# Mutating a minibinder against a PIN domain nuclease

The target is a PIN domain nuclease, from a family best known for cutting RNA. The sequence used here may be one domain of a larger protein.

Target sequence: MRFLLDTHAFLWWMNDNKRLSDTVRFQIIAAEATFVSAATAWEIATKFRLGKLPEAAAFAHELPARIEAVGFNELAVTVAHGQLAGELHGAPADPFDRMLIAQARLEGLTLISNEALFDMHGIDRLW

Starting minibinder, 81 residues: MEEVRRKMKEIYEEMREKVEKAETPEEKRAVMREYHQKYREAIIELHKEGFTHRELRVGQRLQHRYRKELEELFEELMEAR

Predicted starting complex, target first:
């Protein structure tokens, strides 16, 4: 299985937060590869700069190095990803979430997310 | 923890020998698929033995580094040819 982490799942991994269950953690550990989107980096850096994400203080300024250190892969955003994210019908309204849905679909990744709403867009989701 | 590291290194060393013999990208991809299979089997076995997710994260970080090393080795060997 190849995973894409939603932003909350990534934060919970980095902070060892129990909201990310032992079962899901085991799946991530045993996966072929786990990806973190540039959209997640953008969201974290933006929210941290605005004072809205203090729990990211330990890594918000060095995301590429921290992603590498925890053994995850970067996922770049392409024009095709952007186009699909814009074309999705319905919720979510959050552009970062829409980008993650689009990337999961186009790259054939299973999205790690507790947002059941995302299932309406025909992605594989694990929680 | 030492057991997790030892198992990861054993798998890496076996796969390194196979990468050295791979002559095409297709052969390298087959070796990398075998590597993932052996890694996953080892993680499952260690989990059954009672290792926690925190202890197993060492294995996941090593697998990430070793995967990159195997891919770099293949690229270097192809350039030398």
């Amino acid at each position: 299985m190849r995973f894409l982490l939603d932003t909350h799942a990534f934060l919970w991994w980095m902070n060892d937060n129990k909201r990310l269950s032992d079962t899901v953690r085991f799946q991530i550990i045993a996966a072929e590869a786990t990806f973190v989107s540039a959209a997640t980096a953008w969201e974290i850096a933006t929210k941290f700069r605005l004072g809205k994400l203090p729990e990211a203080a330990a890594f918000a300024h060095e995301l590429p190095a921290r992603i590498e250190a925890v053994g995850f892969n970067e996922l770049a955003v392409t024009v095709a990803h952007g186009q699909l994210a814009g074309e999705l019908h319905g919720a979510p309204a959050d552009p970062f979430d829409r980008m993650l849905i689009a990337q999961a679909r186009l790259e054939g990744l299973t999205l790690i997310s507790n947002e059941a709403l995302f299932d309406m867009h025909g992605i594989d989701r694990l929680w | 923890m030492e057991e997790v590291r030892r198992k990861m290194k054993e798998i890496y060393e076996e796969m390194r020998e196979k990468v050295e013999k791979a002559e095409t990208p297709e052969e390298k991809r087959a070796v990398m698929r075998e590597y993932h299979q052996k890694y996953r089997e080892a993680i499952i076995e260690l989990h059954k033995e009672g290792f926690t997710h925190r202890e197993l994260r060492v294995g996941q970080r090593l697998q990430h580094r070793y995967r990159k090393e195997l891919e770099e080795l293949f690229e270097e060997l192809m350039e030398a040819r």

The site is mostly helical. It includes the target's Trp13, the stretch from Asp22 to Glu32, and a second stretch from Glu68 to Asn73. The binder faces it with helices 2 and 3.

Each design mutates the template, meaning the best binder so far. Every structure and binding effect here is computed, so however believable, none is a measurement.

## Y39T, R61Y and H64Y

The binder's Tyr39 hydrogen-bonds to the target's Ile29 backbone and rests on Ala30. Arg61 touches the target's Val70, and His64 hydrogen-bonds to its Glu68 and Gly71 backbone. What happens when all three change?

Predicted affinity falls sharply. No reliable pose emerges, so the contacts cannot show which mutation is responsible.

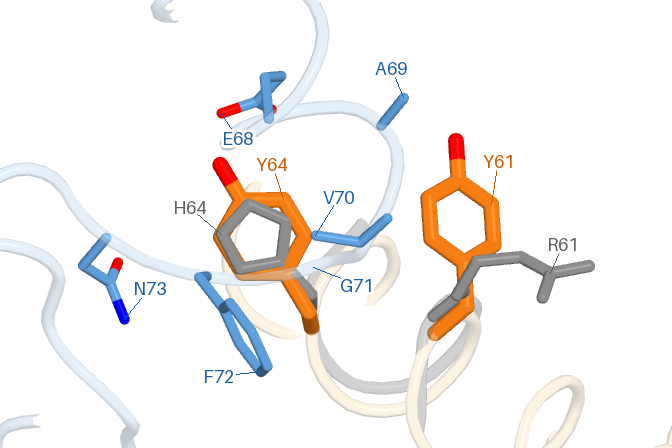
H64Y and R61Y overlaid near target residues Glu68 to Asn73, with old side chains gray, new ones orange and the target blue. Here and below, any dashes link polar atoms that lie close in one sampled model; the discussion ignores those that don't recur across predictions.

## Y39Q, I44K and R61K

What if Tyr39 and Arg61 change along with Ile44, which lies against the target's Phe26?

The trio is predicted to destabilize the complex severely. Both lysines keep their predecessors' partners, but Gln39 has no lasting contact. Losing the tyrosine's ring and hydrogen bond is a plausible cause.

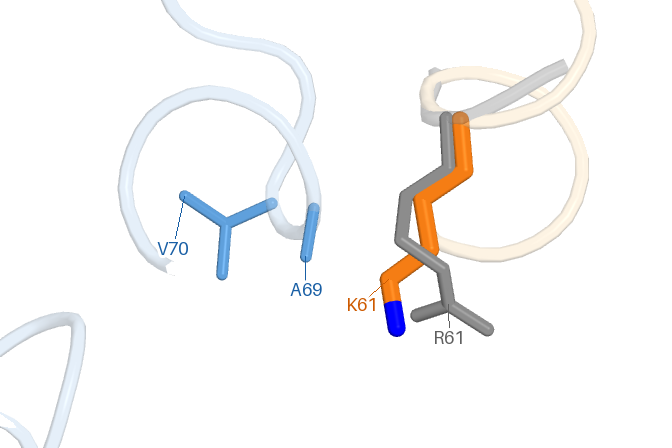
R61K beside the target's Ala69 and Val70.

## I44V, L56K and K68L

Like Ile44, the binder's Leu56 touches the target's Phe26, and it also reaches Ile29. The binder's Lys68 forms a salt bridge with the target's Glu68. How do replacements fare?

They are predicted to be very harmful. Val44 only grazes Phe26, Lys56 retains just Ile29, and Leu68 cannot form the bridge. Ile43 also loses the target's Ala30, and Arg54 its bridge to Asp16. Poorer cover for the hydrophobic Phe26 probably contributes.

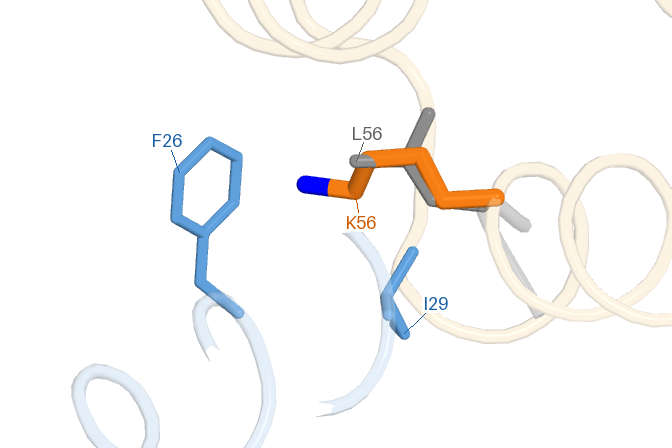
L56K with the target's Phe26 and Ile29.

## R40M, I43V and R61S

The binder's Arg40 brushes the target's Gln27 and Ala30, while Ile43 sits against Phe26, Ile29 and Ala30. What comes of mutating both, plus Arg61 beside the target's Val70?

Predicted affinity drops steeply, and the binder cannot be placed with confidence. Shortening positions 43 and 61 may leave gaps against nonpolar surface.

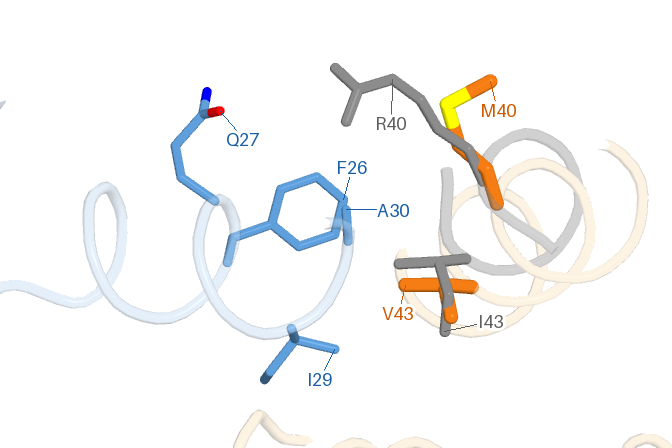
I43V and R40M near the target's Phe26, Gln27, Ile29 and Ala30.

## R54F, Q63Y and K68L

Arg54 and Lys68 form salt bridges to the target's Asp16 and Glu68, and Gln63 skims its Ala31 and Glu32. How do larger rings and a leucine compare?

The design is predicted to destabilize the complex. The pose shifts, with Phe54 grazing the target's Asp22, Leu68 grazing Arg66, and Tyr63 finding no steady partner. The missing bridges may explain the loss.

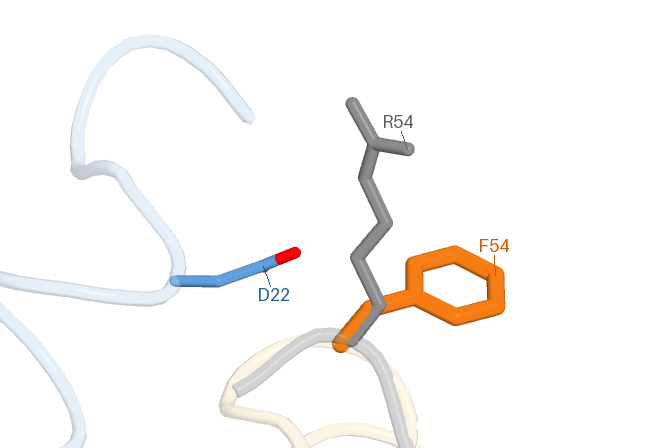
An overlay of R54F near the target's Asp22.

## M1S, P25E and R57M

The binder's Met1 and Pro25 have no steady target contact. Arg57 lies against the target's Trp13 and Ile29 and bridges to Asp16, but sits near the target's positive Arg25. What does this set do?

Predicted affinity rises, and this becomes the template. Met57 keeps Trp13 and Ile29, giving up both the bridge and the like-charge pairing. A neutral, flexible chain plausibly suits that spot better, although Ser1 and Glu25, still without contacts, could contribute indirectly.

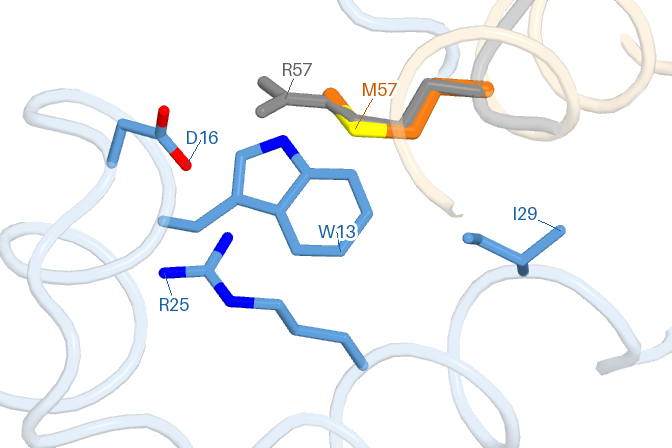
R57M among the target's Trp13, Asp16, Arg25 and Ile29.

## L56Q, R61Q and H64N

Leu56 covers the target's Phe26 and Ile29, Arg61 meets Val70, and His64 bonds to Glu68 and Gly71. How do three amides perform?

They are predicted to be strongly harmful. Gln61 hydrogen-bonds to the target's Ala69 backbone, Asn64 to Asn73 and the Gly71 backbone, and Gln60 gains Trp13. But Gln56 loses Phe26, Met57 loses Ile29, Gln60 loses its Gly71 bond, and neither position 64 nor 68 holds the target's Glu68. The new contacts apparently cannot compensate.

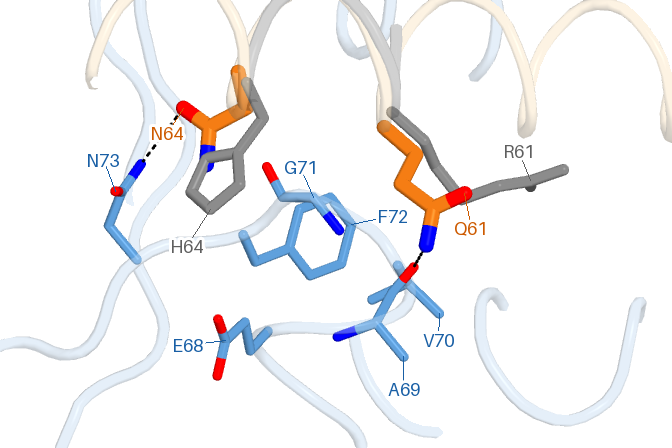
H64N and R61Q along target residues Glu68 to Asn73.

## H36A and H53L

In the template, His36 leans on the target's Glu32 and His53 on its Ile29. What follows from making both nonpolar?

Predicted affinity falls. The binder repositions, with Leu53 against the target's Asp22, Thr23 and Phe26, and Ala36 faintly touching Ala69 to Gly71. His36 may help set the orientation, though neither mutation is tested alone.

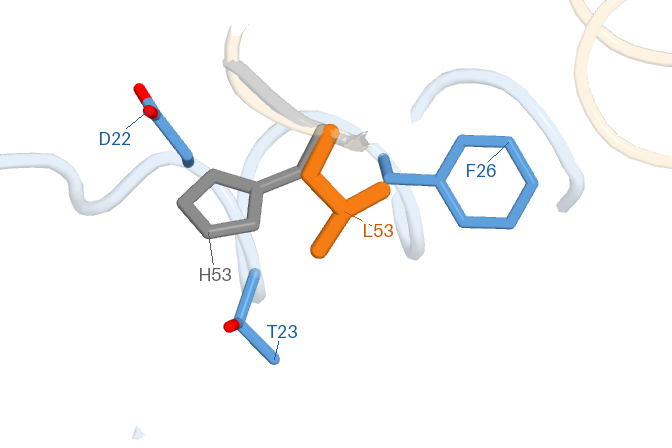
An overlay of H53L with the target's Asp22, Thr23 and Phe26.

## L56M and K68R

What about conservative swaps for Leu56, on the target's Phe26 and Ile29, and Lys68, paired with the target's Glu68?

These are predicted to be harmful. Met56 and Arg68 keep the same partners, but Ile44 loses Phe26, hinting that the fit around this ring depends on shape as well as hydrophobicity.

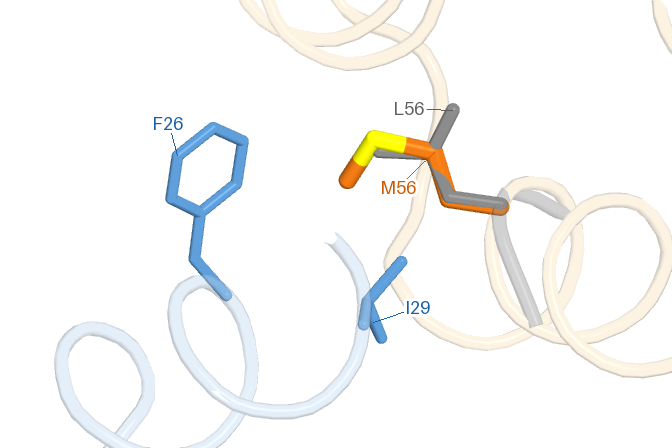
L56M next to the target's Phe26 and Ile29.

## L56V, R61E and R67P

The binder's Arg67 lightly touches the target's Glu32 and Asn73. What if it changes together with Leu56, on Phe26 and Ile29, and Arg61, on Val70?

The combination is predicted to destabilize the complex greatly, and no dependable pose is found. Proline may disrupt helix 3, while Glu61 could bring negative charge near the target's Glu68.

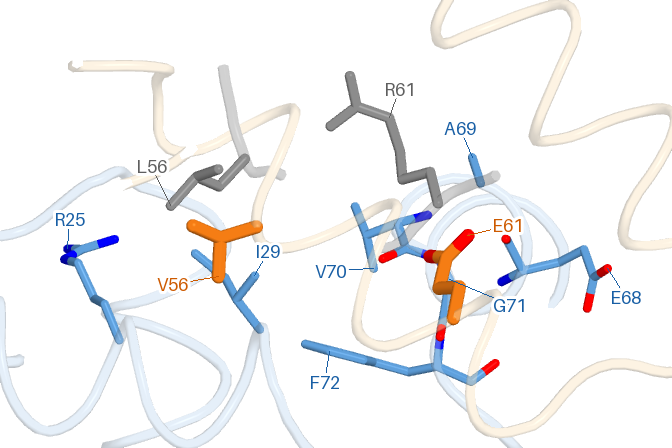
L56V and R61E overlaid near the target's Arg25, Ile29 and Glu68 to Phe72.

## E23R and H53L

Glu23 sits in a binder loop without steady target contact, and His53 touches the target's Ile29. How does this pairing turn out?

Predicted affinity plunges. The pose changes, again putting Leu53 on the target's Asp22, Thr23 and Phe26. Arg23 has no regular partner, so the contacts leave the size of the drop unexplained.

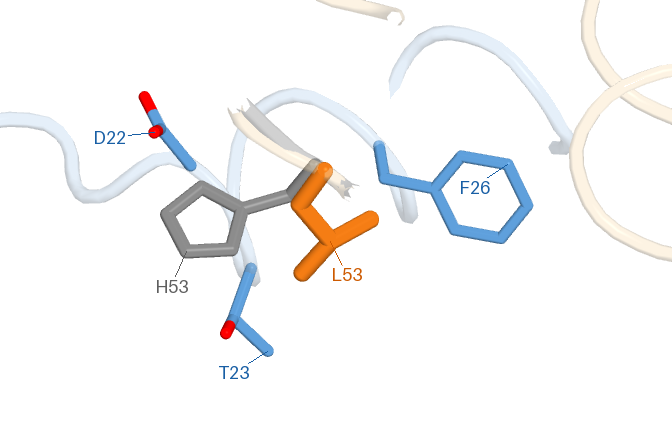
H53L overlaid beside the target's Asp22, Thr23 and Phe26.

## R40K, L56R and K68R

Arg40 grazes the target's Ala30, Leu56 covers Phe26 and Ile29, and Lys68 bridges to Glu68. What is the effect of mutating each to a basic residue?

It is predicted to be highly harmful, with no trustworthy pose. L56R is the likeliest cause, since it puts a charge against hydrophobic side chains while the other mutations preserve charge.

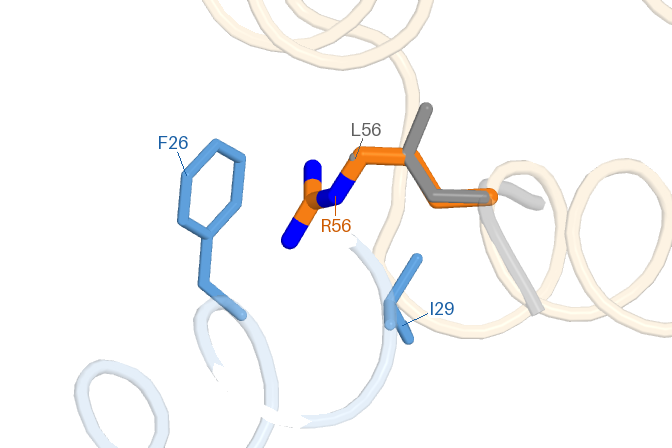
L56R by the target's Phe26 and Ile29.

## I43V, R61Y and K68D

Ile43 contacts the target's Phe26, Ile29 and Ala30, Arg61 its Val70, and Lys68 its Glu68. Where do these substitutions lead?

Predicted affinity falls a long way. In an altered pose, Val43 keeps Phe26 and Ile29, while Tyr61 and Asp68 lack stable contacts. Aspartate would be expected to repel the glutamate that lysine attracted.

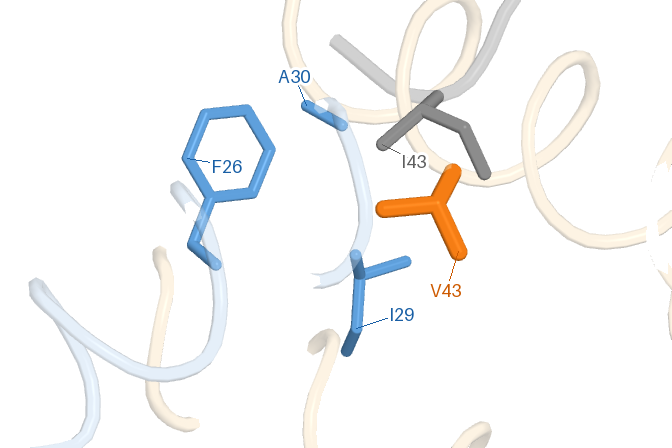
I43V facing the target's Phe26, Ile29 and Ala30.

## H36Y, H47L and L56W

His36 touches the target's Glu32, His47 its Phe26, and Leu56 both Phe26 and Ile29. How does a more hydrophobic set behave?

It is predicted to destabilize the complex badly, leaving the pose uncertain. Tryptophan may be too bulky for the space leucine fills.

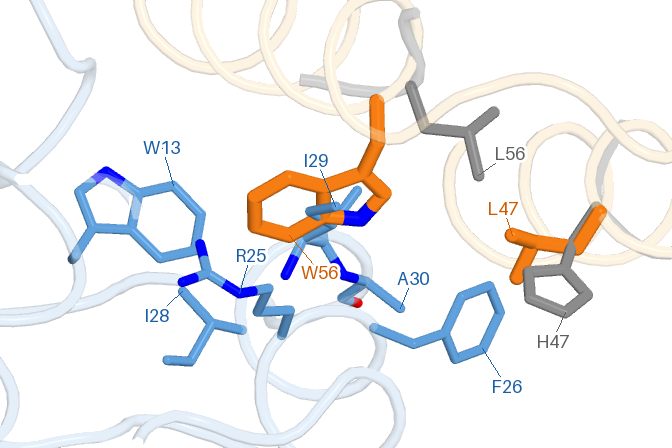
L56W and H47L overlaid near the target's Trp13, Arg25, Phe26, Ile28, Ile29 and Ala30.

## Q37E and H53L

The binder's Gln37 has no steady target contact, while His53 rests on the target's Ile29. What happens when these change together?

The pair is predicted to stabilize the complex and becomes the template. Leu53 now meets the target's Asp22, Phe26 and Ile29. His36 gains the target's Ala31, and His64 its Phe72.

Leucine plausibly extends the hydrophobic cover, but both earlier H53L designs fare worse in shifted poses, so any benefit seems to depend on context. Glu37 has no steady contact, and its role is unexplained.

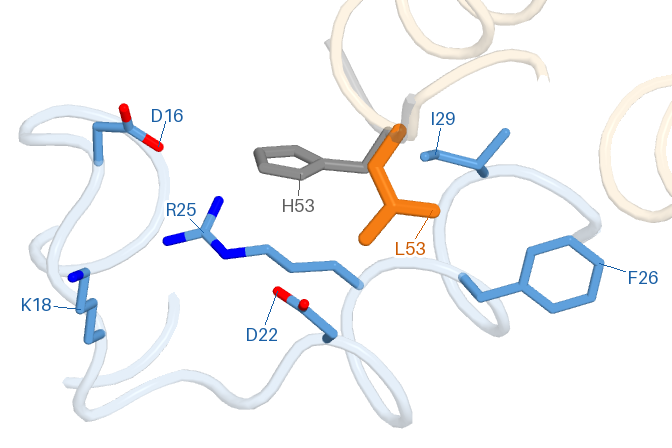
H53L amid the target's Asp16, Lys18, Asp22, Arg25, Phe26 and Ile29.

## Y39H, K48G and E75R

Tyr39 bonds to the target's Ile29 backbone and touches Ala30, whereas the binder's Lys48 and Glu75 have no regular partners. What does changing them bring?

Predicted affinity drops heavily. The pose moves, His39 only skims Ile29, and Gly48 and Arg75 make no lasting contact. Histidine probably lacks tyrosine's reach, and glycine may weaken helix 2.

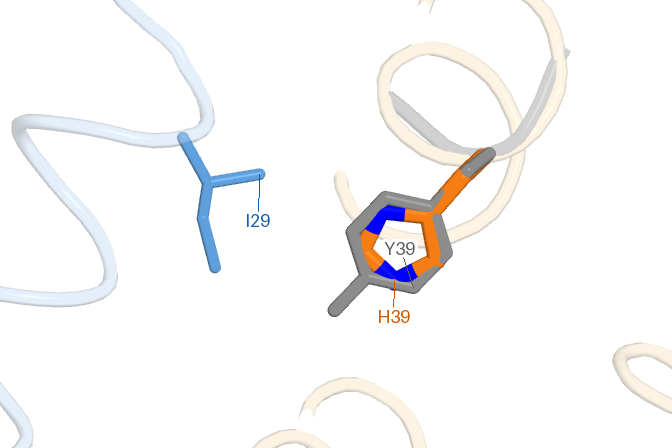
An overlay of Y39H near the target's Ile29.

## I44L, L56V and R61A

Ile44 and Leu56 share the target's Phe26, Leu56 also meets Ile29, and Arg61 touches Val70. How do other aliphatic residues fare?

They are predicted to be very harmful. The binder shifts, bringing Leu44 onto the target's Phe26, Ile29 and Ala30, while Val56 just brushes Phe26 and Ala61 brushes Asp16. The shorter side chains may no longer seat helix 3.

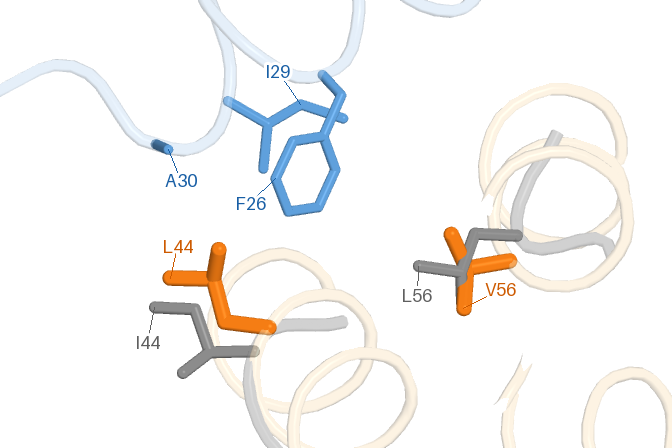
I44L and L56V overlaid with the target's Phe26, Ile29 and Ala30.

## What this target wants

The best design carries M1S, P25E, Q37E, H53L and R57M. Its modelled interface is confident, and its predicted affinity is far above the starting binder's.

Final sequence: SEEVRRKMKEIYEEMREKVEKAETEEEKRAVMREYHEKYREAIIELHKEGFTLRELMVGQRLQHRYRKELEELFEELMEAR

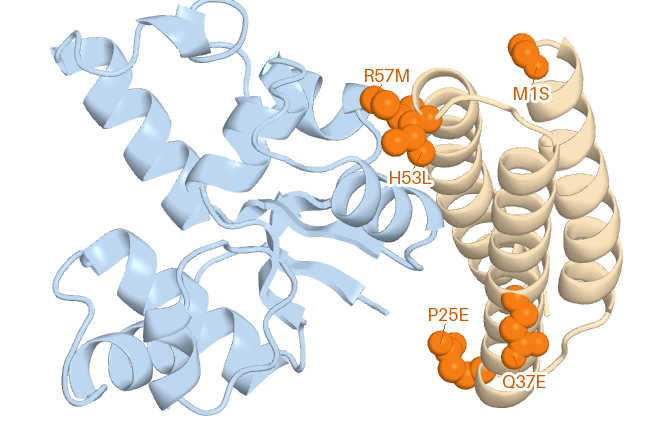
The final complex, with the target pale blue, the binder pale orange and side chains that differ from the start as orange spheres.

The predictions favor closely fitted, largely nonpolar cover for the target's Phe26 and Ile29. The binder's Ile43, Leu53 and Leu56 touch both, Ile44 and His47 flank Phe26, and neutral Met57 spans Ile29 and Trp13.

Around that core, they favor hydrogen bonds to the target's backbone: Tyr39 to Ile29, Gln60 to Val70 and Gly71, Gln63 to Glu32, and His64 to Gly71. The target's acidic residues get complementary partners, with the binder's Arg67 bridging to Glu32, and its Lys68 and His64 engaging Glu68. His36 rests on the target's Ala31 and Glu32, and Arg61 on Val70.

Every design replacing Tyr39, Ile43, Ile44, Leu56, Arg61, His64 or Lys68 is predicted to bind less well, though always with other mutations present. The predictions therefore favor keeping these residues, and especially avoiding charge or a change of size at position 56, an acid at 68, and proline within helix 3.